# Reading an antibody interface with MobA, change by change

The target is molybdopterin-guanine dinucleotide biosynthesis protein MobA from Micrococcales, possibly a single domain of it: MTDHQPVDGTDHPLADHEPPAPAGAAAHQPVGDDLHRWVLDLVDTLGVDPDAVDIDVLLDLARDVAHAVGRPAVPVTAFLVGCAVGADGGDRVALERAVARVQGRTAVWPGATT

The starting binder is an antibody Fv with this sequence: VH: QVQLVQSGAEVKKPGSSVKVSCKASGGTSYRLGISWVRQAPGQGLEWMGWIYSGNGQTNYAQKFQGRVIITADESSNTAYMELNSLKSEDTAVYYCAKIILGIVSSYGITGGLYLYIWGQGTMVTVSS VL: DIVLTQTPLSLPVSLGDQASISCRSSQSVLHKNGKTYLHWYLQKPGQSPKLLIYKASKRASGVPDRFSGSGSGTDFTLKISRVEAEDLGVYFCSQGVQLSSITFGAGTKLELK

Predicted starting complex, target first:
């Protein structure tokens, strides 16, 4: 009998993360497991190394870009990061270098008010 | 250039504890994933455990379960390894290494692991 | 735990030789995502280990192309096409397919005859 227990420390996220729908809210916003599954499908479809993708770090960067520059900058920045990563070997190290450089630019961007 | 800088060498008596720090620099400051690996003199590499600060997940090698505590502080981009109830056979160089996981999100981790960048090592000597 | 058995444990060479190091796992290191989490590290004398090859065959950044990794299932090989002095040290294979039980081989010391 094949045991369905994960060996890599991942649980079965869909079963563990299906909260009740909010009362009266018909929002069709993606939940965390929908984003994770979408990324898995795209990684396979596009032939990207899945270990080159760090969803948490990319979302953290997106938040910094949105706050420092504006929400429309988020998808443009993500595209530019993808281009830089592809030109730099297409691996996790390339991603971390590109994200660190953009993070540094958001920290000093003139639109950040205090 | 991502770098990991560890705290300095320690000389400890049996029964005491040691806490080694590992500060990451030159990369992102968003999330920190660190594994600890030790090497006794003239011996191979022995995995102790890892932490991912994004979700606080830890994994410890069974041999060290109950004696090792691995923590991370995202604000200082620093991880710590504390080994309790030290014995002479715990004399080793203790390395931290930045982990790379498969697809990582707040929902979970899908994939395996490898160690990307290693710290310089911290010699811990346990002698009476 | 997945046991990794390296052979040979000591590999004497002359500079310019081709070298080959084997790693055999006690069970598959193929993850359900289709990727193989078998890695190679080099520890040069007096230094920390460094990543050479990850996921069986991918060279880490800055690793010269004289290093190549191959294999599948449970049998893996690291090859050095022409050994240079800077390649001397101890080579460890490692698996990261089991996130709760990372393991290393015993190491192969590449040394001058």
């Amino acid at each position: 009998m094949t045991d369905h227990q994960p060996v890599d420390g991942t649980d079965h996220p869909l079963a563990d993360h299906e909260p009740p729908a909010p009362a009266g809210a018909a929002a069709h916003q993606p939940v965390g497991d929908d984003l994770h599954r979408w990324v898995l499908d795209l990684v396979d479809t596009l032939g990207v190394d899945p270990d080159a993708v760090d969803i948490d770090v990319l979302l953290d960067l997106a938040r910094d870009v949105a706050h420092a520059v504006g929400r429309p900058a988020v998808p443009v920045t993500a595209f530019l990061v993808g281009c830089a990563v592809g030109a730099d070997g297409g691996d996790r190290v390339a991603l971390e270098r590109a994200v660190a450089r953009v993070q540094g630019r958001t920290a000093v961007w003139p639109g950040a008010t205090t | 250039q991502v770098q990991l800088v560890q705290s300095g060498a320690e000389v400890k008596k049996p029964g005491s504890s040691v806490k080694v720090s590992c500060k990451a620099s030159g990369g992102t400051s968003y999330r920190l994933g660190i594994s600890w690996v030790r090497q006794a003199p003239g011996q191979g590499l022995e995995w102790m455990g890892w932490i991912y600060s994004g979700n606080g997940q830890t994994n410890y090698a069974q041999k060290f379960q109950g004696r090792v505590i691995i923590t991370a502080d995202e604000s200082s981009n620093t991880a710590y390894m504390e080994l309790n109830s030290l014995k002479s056979e715990d004399t080793a160089v203790y390395y931290c290494a930045k982990i790379i996981l498969g697809i990582v999100s707040s929902y979970g981790i899908t994939g395996g692991l490898y160690l990307y960048i290693w710290g310089q090592g911290t010699m811990v000597t346990v002698s009476s | 735990d997945i046991v990794l058995t390296q052979t040979p444990l000591s590999l004497p060479v002359s500079l310019g030789d081709q070298a080959s190091i084997s790693c055999r796992s006690s069970q598959s290191v193929l993850h359900k995502n289709g990727k193989t989490y078998l890695h190679w590290y080099l520890q040069k004398p007096g230094q920390s280990p460094k990543l050479l090859i990850y996921k069986a065959s991918k060279r880490a950044s800055g690793v010269p192309d004289r290093f190549s990794g191959s294999g599948s299932g449970t049998d893996f090989t690291l090859k050095i096409s022409r050994v240079e002095a800077e390649d001397l040290g101890v080579y460890f294979c490692s698996q990261g397919v089991q996130l709760s039980s990372i393991t290393f081989g015993a190491g192969t010391k590449l040394e001058l005859k």

The site is mostly helical. Hydrophobic residues such as L40, I55, V57 and V99 lie among acidic ones, including D49, D51, D56, D60 and E96. Binder residues are marked VH or VL and numbered sequentially along each chain; unmarked residues belong to the target. Every structure and outcome here is computed, and nothing has been measured.

## 1. VH L101A + VL S61Q

VH L101, in CDR-H3, hydrogen-bonds to R92 through its backbone, while VL S61, in CDR-L2, grazes R97. The prediction for this pair: essentially no change in binding.

VH A101 only brushes R92, but the pose shifts and VH V104 gains a backbone bond to V53, which may compensate. The starting design stays.

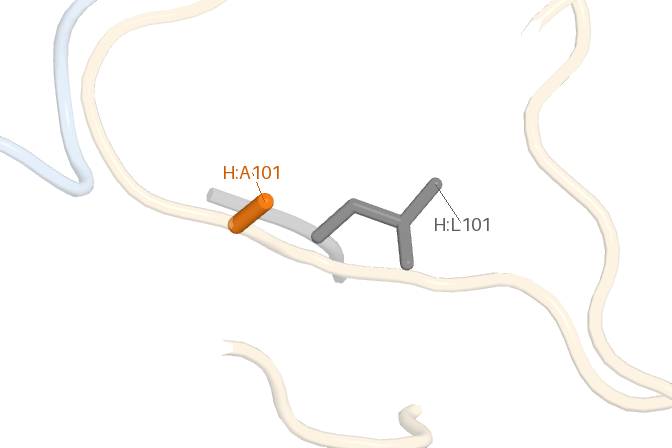
VH L101A, with no target residue near enough to draw; close-ups show old side chains in gray, new ones in orange and target residues in blue. Only one of the repeated predictions is pictured each time, with dashes for its possible hydrogen bonds; a bond that most other predictions lack is treated as absent in the text.

## 2. VH G27D + VH G108M

Both glycines make only faint contact, VH G27 in CDR-H1 with A100 and VH G108 in CDR-H3 with H36. Checked in silico, the pair looks like an upgrade, and it becomes the best design so far.

VH M108 lies against H36 and L40, while VH D27 still only grazes A100. A flexible, nonpolar methionine plausibly covers surface that glycine cannot reach, although neither change is tested alone.

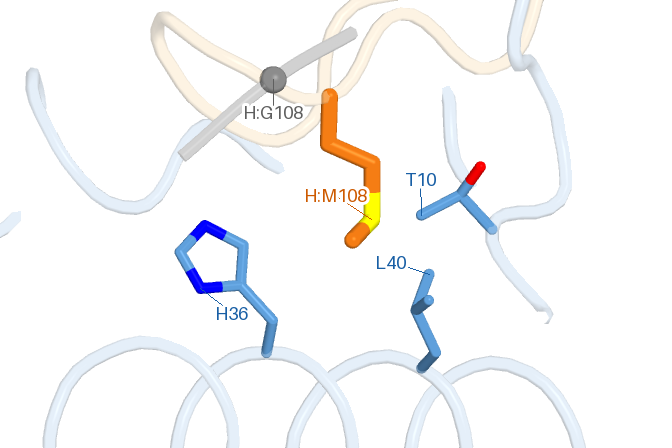
VH G108M with target T10, H36 and L40.

## 3. VH T28Y + VH I100V

VH T28 lightly touches A100 and Q103, and VH I100 rests on R92 and V93. The variant is predicted to perform like the best design so far, which is retained.

VH Y28 spreads across V57, E96, V99 and A100, and VH V100 meets D51 and R92. However, VH D27 now sits near the like-charged E96, and some CDR-H3 contacts disappear. These costs may cancel the new packing.

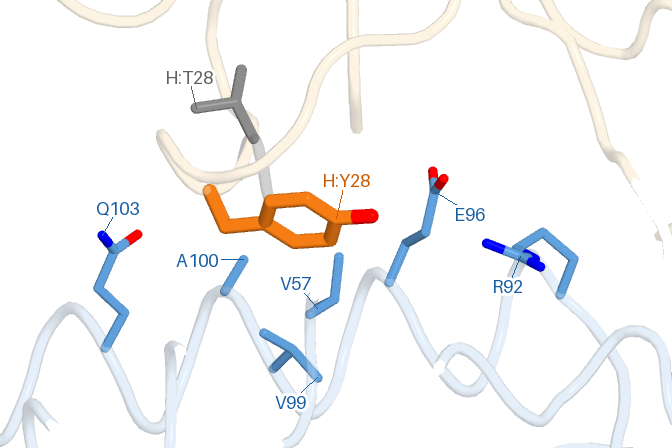
VH T28Y with target V57, R92, E96, V99, A100 and Q103.

## 4. VH Y30N + VL L99F

VH Y30 contacts V57, D60, L61, V99 and Q103 and hydrogen-bonds to D64. VL L99, in CDR-L3, touches H12. Predicted affinity afterward stands below that of the best design so far.

VH N30 merely grazes D60, and VL F99 finds no steady partner. Asparagine lacks the ring's breadth and reach, making it the likelier cause. Neither change is kept.

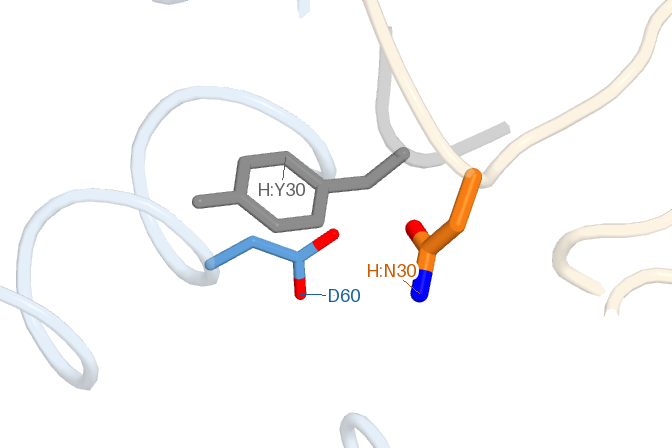
VH Y30N near target D60, with the old binder laid onto the new pose.

## 5. VH D27G + VH R31S + VH I109P + VL K32N

VH R31 forms a salt bridge with D60, and VH I109 leans on H12. VH D27 skims A100, and VL K32 skims T10 and D11. The modelled result: a far worse binder, which is discarded.

No reliable pose emerges, so there are no new contacts to read. Removing positive charges opposite an acidic surface could hurt, as could a proline in CDR-H3.

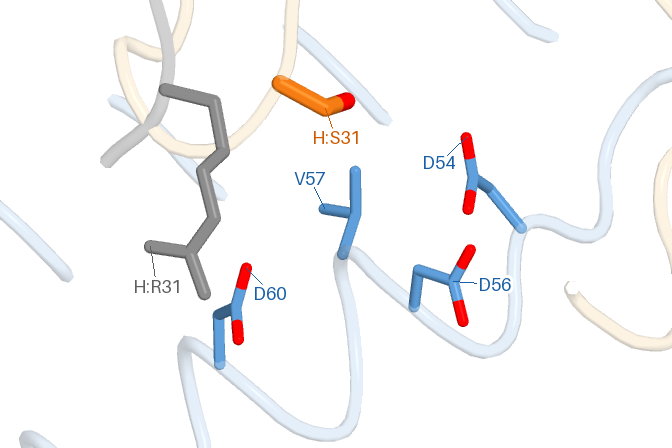
VH R31S with target D54, D56, V57 and D60.

## 6. VH T110G + VL L99M

VH T110 brushes H12 and L40, while VL L99 sits against H12. The computed result looks like a downgrade, and both changes are dropped.

Neither replacement holds a steady contact, and the shifted pose loses the salt bridge between VL K35 and D49. Glycine may loosen CDR-H3. Both VL L99 replacements have also lost H12, though neither is tested alone.

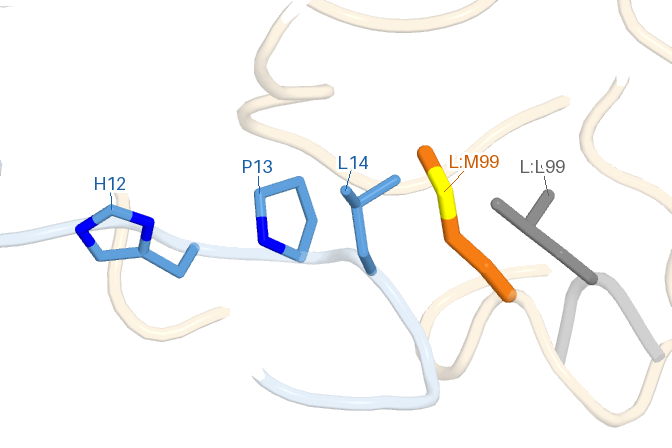
VL L99M with target H12, P13 and L14.

## 7. VH K98P + VH L101R + VH M108F + VH G111D

In CDR-H3, VH K98 pairs with E96, and VH M108 covers H36 and L40. The backbones of VH L101 and VH G111 bond to R92 and H12, respectively. In the prediction, the variant falls far short of the best design so far and is set aside.

The binder has no dependable placement. Proline removes a salt bridge, and arginine could bring positive charge near R92, but the individual effects cannot be separated.

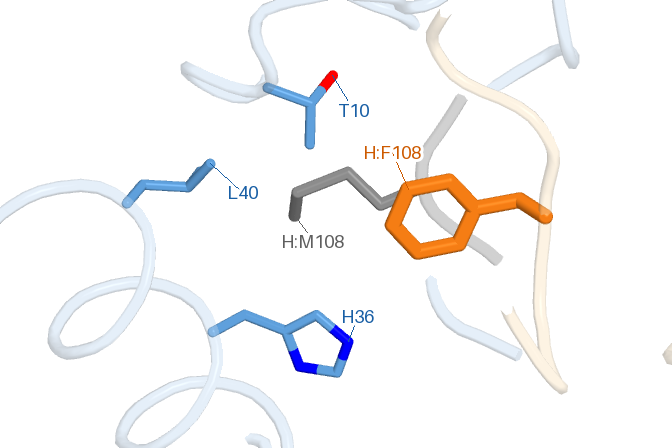
VH M108F with target T10, H36 and L40, the variant laid onto the earlier design's pose.

## 8. VH D27G + VH T28Y + VH I100V + VH Y107P

VH D27 and VH T28 both graze A100, VH I100 contacts R92 and V93, and VH Y107 rests on H36. Predicted affinity rises above that of the best design so far, and all four changes carry forward.

VH Y28 covers V57, E96, V99 and A100 and hydrogen-bonds to R92. VH V100 meets D51 and R92, VH P107 touches Q5, and VH V2 reaches E96.

Compare step 3, which lacks only VH D27G and VH Y107P. Removing the acid near E96 may let the tyrosine's packing pay off, while proline may help shape the loop.

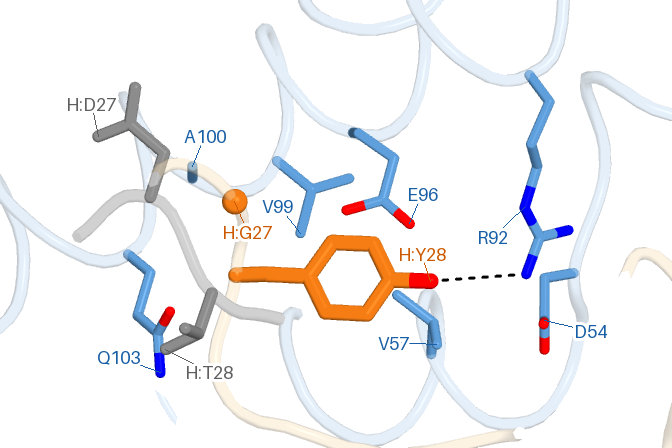
VH T28Y + VH D27G with target V57, R92, E96, V99 and A100.

## 9. VH Y28F + VH Y116W

VH Y28 bonds to R92 from its patch around V99. VH Y116, at the end of CDR-H3, lies on R92 and V93 and bonds to E96. The prediction: about the same binding, so the tyrosines stay.

VH F28 keeps the same packing, and VH W116 contacts V93 and E96. Both hydrogen bonds vanish at little apparent cost, suggesting that the rings matter more than the hydroxyls.

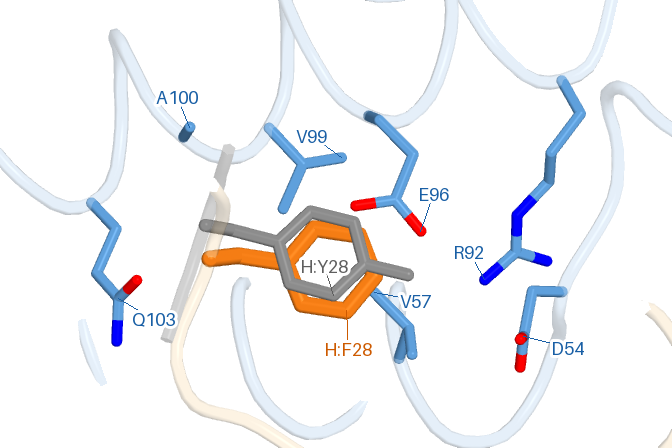
VH Y28F with target V57, R92, E96, V99 and A100.

## 10. VH I103L + VH V104I + VH I109P + VH Y116F

VH I103 nestles among V39, L40, V43, P50, V53 and I55, and VH V104 makes backbone bonds with I55 and D56. VH I109 has no steady partner, while VH Y116 contacts R92, V93 and E96. In silico this looks like a downgrade, and it is not adopted.

VH L103 retains only V39, L40 and V53. VH I104 loses the backbone pairing, VH P109 makes no lasting contact, and VH F116 touches R92 and E96. The loop's fit probably depends on shape as well as hydrophobicity.

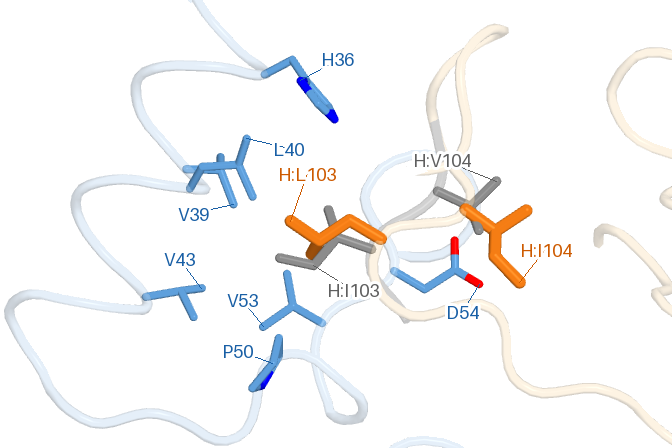
VH I103L + VH V104I with target V39, L40, V43, P50 and V53.

## 11. VH Y28T + VH T110V

VH Y28 spans V57, E96, V99 and A100, and VH T110 hydrogen-bonds to H36. The variant is predicted to underperform the best design so far by a wide margin, so it is dropped.

VH T28 offers only a backbone bond to E96. VH V110 touches H36 and L40 but has no hydroxyl, and VH S105 also loses its bond to H36. Weakening two separate patches likely explains the size of the fall.

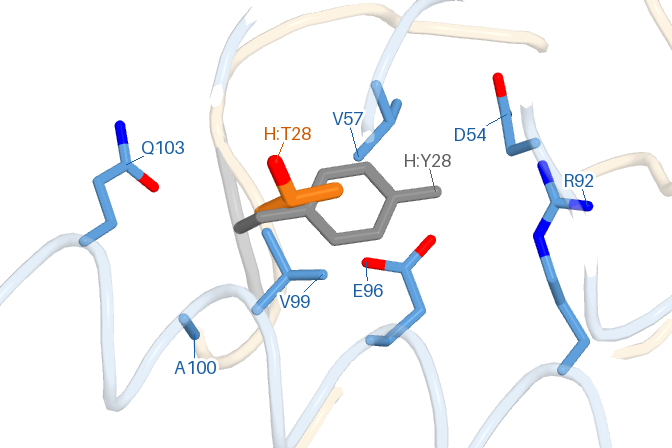
VH Y28T with target V57, R92, E96, V99 and A100.

## 12. VH T58A + VL Y54P

VH T58, in CDR-H2, has no steady target contact, and framework residue VL Y54 hydrogen-bonds to D49. Computed affinity stands above that of the best design so far, and both changes are kept.

Neither new residue steadily touches the target, but the pose shifts and VL S61 gains a bond to D91. The contacts do not really explain the gain, which may be indirect.

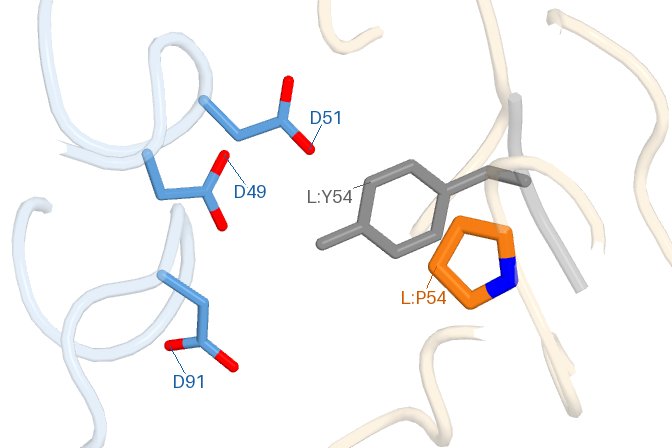
VL Y54P with target D49, D51 and D91.

## 13. VH S105N + VH G111N + VH Y116W + VL H31Q

VH S105 bonds to H36 and touches I55, while VH Y116 contacts R92, V93 and E96. VH G111 and VL H31 have no steady partners. The prediction: a much weaker binder, which is not kept.

VH N105 retains I55 but loses H36, VH N111 grazes P50, and VL Q31 stays clear. VH W116 contacts V93 and E96, as it did without evident harm in step 9. Suspicion therefore leans toward the asparagines, which may distort the loop.

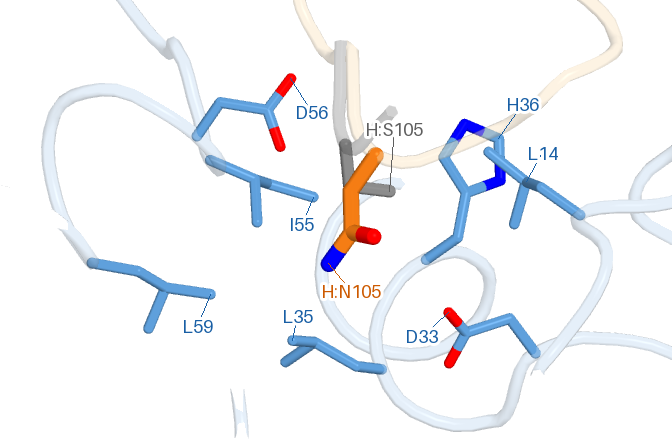
VH S105N with target D33, H36, I55 and D56.

## 14. VH V100N + VH M108T + VH T110R + VH Y116H

VH V100 rests on D51 and R92, and VH M108 on D33 and H36. VH T110 engages H36 and L40, and VH Y116 engages R92, V93 and E96. Checked computationally, the set looks like a severe downgrade and is abandoned.

No trustworthy pose is found. All four replacements are more polar, so lost nonpolar packing is a reasonable guess, as is crowding by the long arginine.

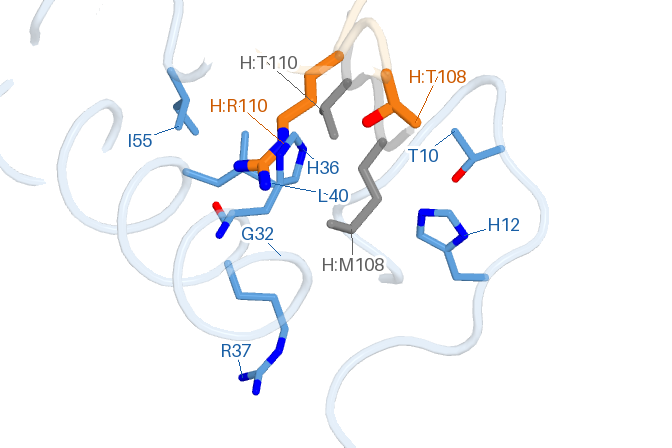
VH T110R + VH M108T with target H36, R37, L40 and I55, the variant laid onto the earlier design's pose.

## 15. VH Y28T + VH P107D + VH M108I + VH T110V

VH Y28 covers the patch around V99, and VH P107 now has no steady contact. VH M108 touches D33 and H36, and VH T110 bonds to H36. The modelled binder greatly underperforms the best design so far, which stands.

VH T28 keeps only V99, VH I108 only H36, and VH V110 only L40; VH D107 finds no partner. This echoes step 11, but VH Y28T and VH T110V come together both times, so their costs remain entangled.

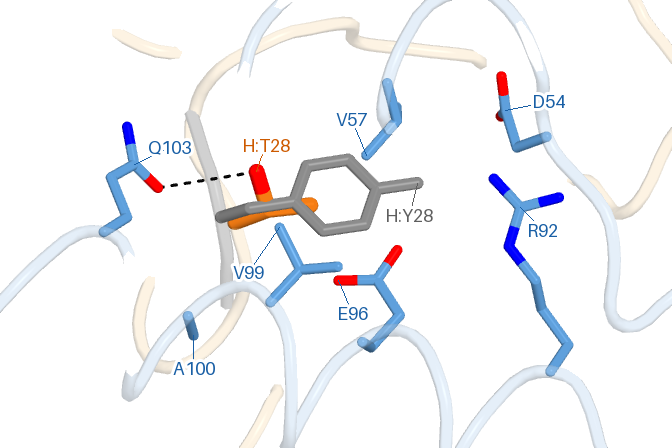
VH Y28T with target V57, E96, V99 and A100.

## 16. VH S29N + VH Y30I

VH S29 bonds to Q103 through both backbone and side chain. VH Y30 stretches from V57 to Q103 and bonds to D64. Predicted affinity lands far below that of the best design so far, and the pair is rejected.

VH N29 only brushes Q103, while VH I30 reaches just D60 and Q103. Together with step 4, this suggests that neither a small polar nor a branched nonpolar side chain replaces the tyrosine.

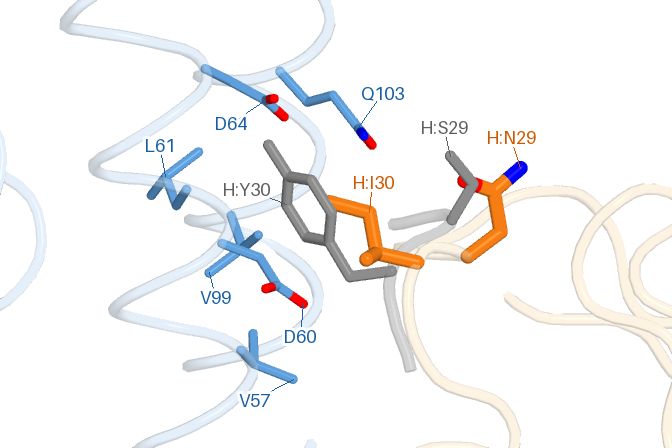
VH Y30I + VH S29N with target V57, D60, L61, D64, V99 and Q103.

## 17. VH Y52R + VL Q98S

VH Y52, in CDR-H2, lies against D56 and hydrogen-bonds to it; VL Q98 has no steady contact. The prediction: no real change in binding, so neither is carried forward.

VH R52 forms salt bridges with D54 and D56, while VL S98 stays clear and VL S61 loses D91. The charge pairs may simply repay the lost contacts and the cost of shedding water.

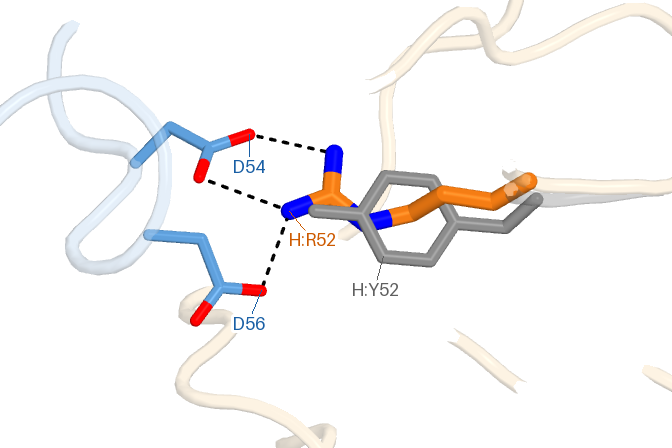
VH Y52R with target D54 and D56.

## What this target wants from a binder

The overall best is the step 12 design, with a confidently modelled interface and predicted binding far better than the start. It carries VH T28Y + VH T58A + VH I100V + VH Y107P + VH G108M + VL Y54P.

Its sequence is: VH: QVQLVQSGAEVKKPGSSVKVSCKASGGYSYRLGISWVRQAPGQGLEWMGWIYSGNGQANYAQKFQGRVIITADESSNTAYMELNSLKSEDTAVYYCAKIVLGIVSSPMITGGLYLYIWGQGTMVTVSS VL: DIVLTQTPLSLPVSLGDQASISCRSSQSVLHKNGKTYLHWYLQKPGQSPKLLIPKASKRASGVPDRFSGSGSGTDFTLKISRVEAEDLGVYFCSQGVQLSSITFGAGTKLELK

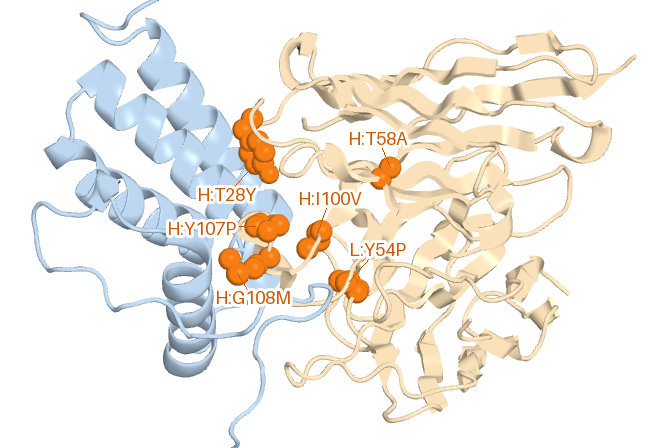
The final complex, with the target in pale blue, the binder in pale orange and side chains that differ from the start as orange spheres.

In CDR-H1, the predictions favor an aromatic ring at VH 28 over V57, V99 and A100, serine at VH 29 for Q103, and tyrosine at VH 30 reaching D64.

In CDR-H3, they favor a close fit: VH I103 among L40, P50, V53 and I55, with the VH V104 backbone paired to I55 and D56. The small hydroxyls of VH S105 and VH T110 bond to H36, with VH M108 packed alongside. A large aromatic suits VH 116, near V93.

The favored design also answers the target's acids with positive charges: VH R31 for D56 and D60, VH K98 for E96, and VL K55 and VL K58 around D49.

Because changes always come in groups, these preferences are inferences. The predictions argue against placing an acid near E96, shrinking the CDR-H1 rings, removing established salt bridges, or disturbing the small polar and nonpolar residues that fit CDR-H3 to the target.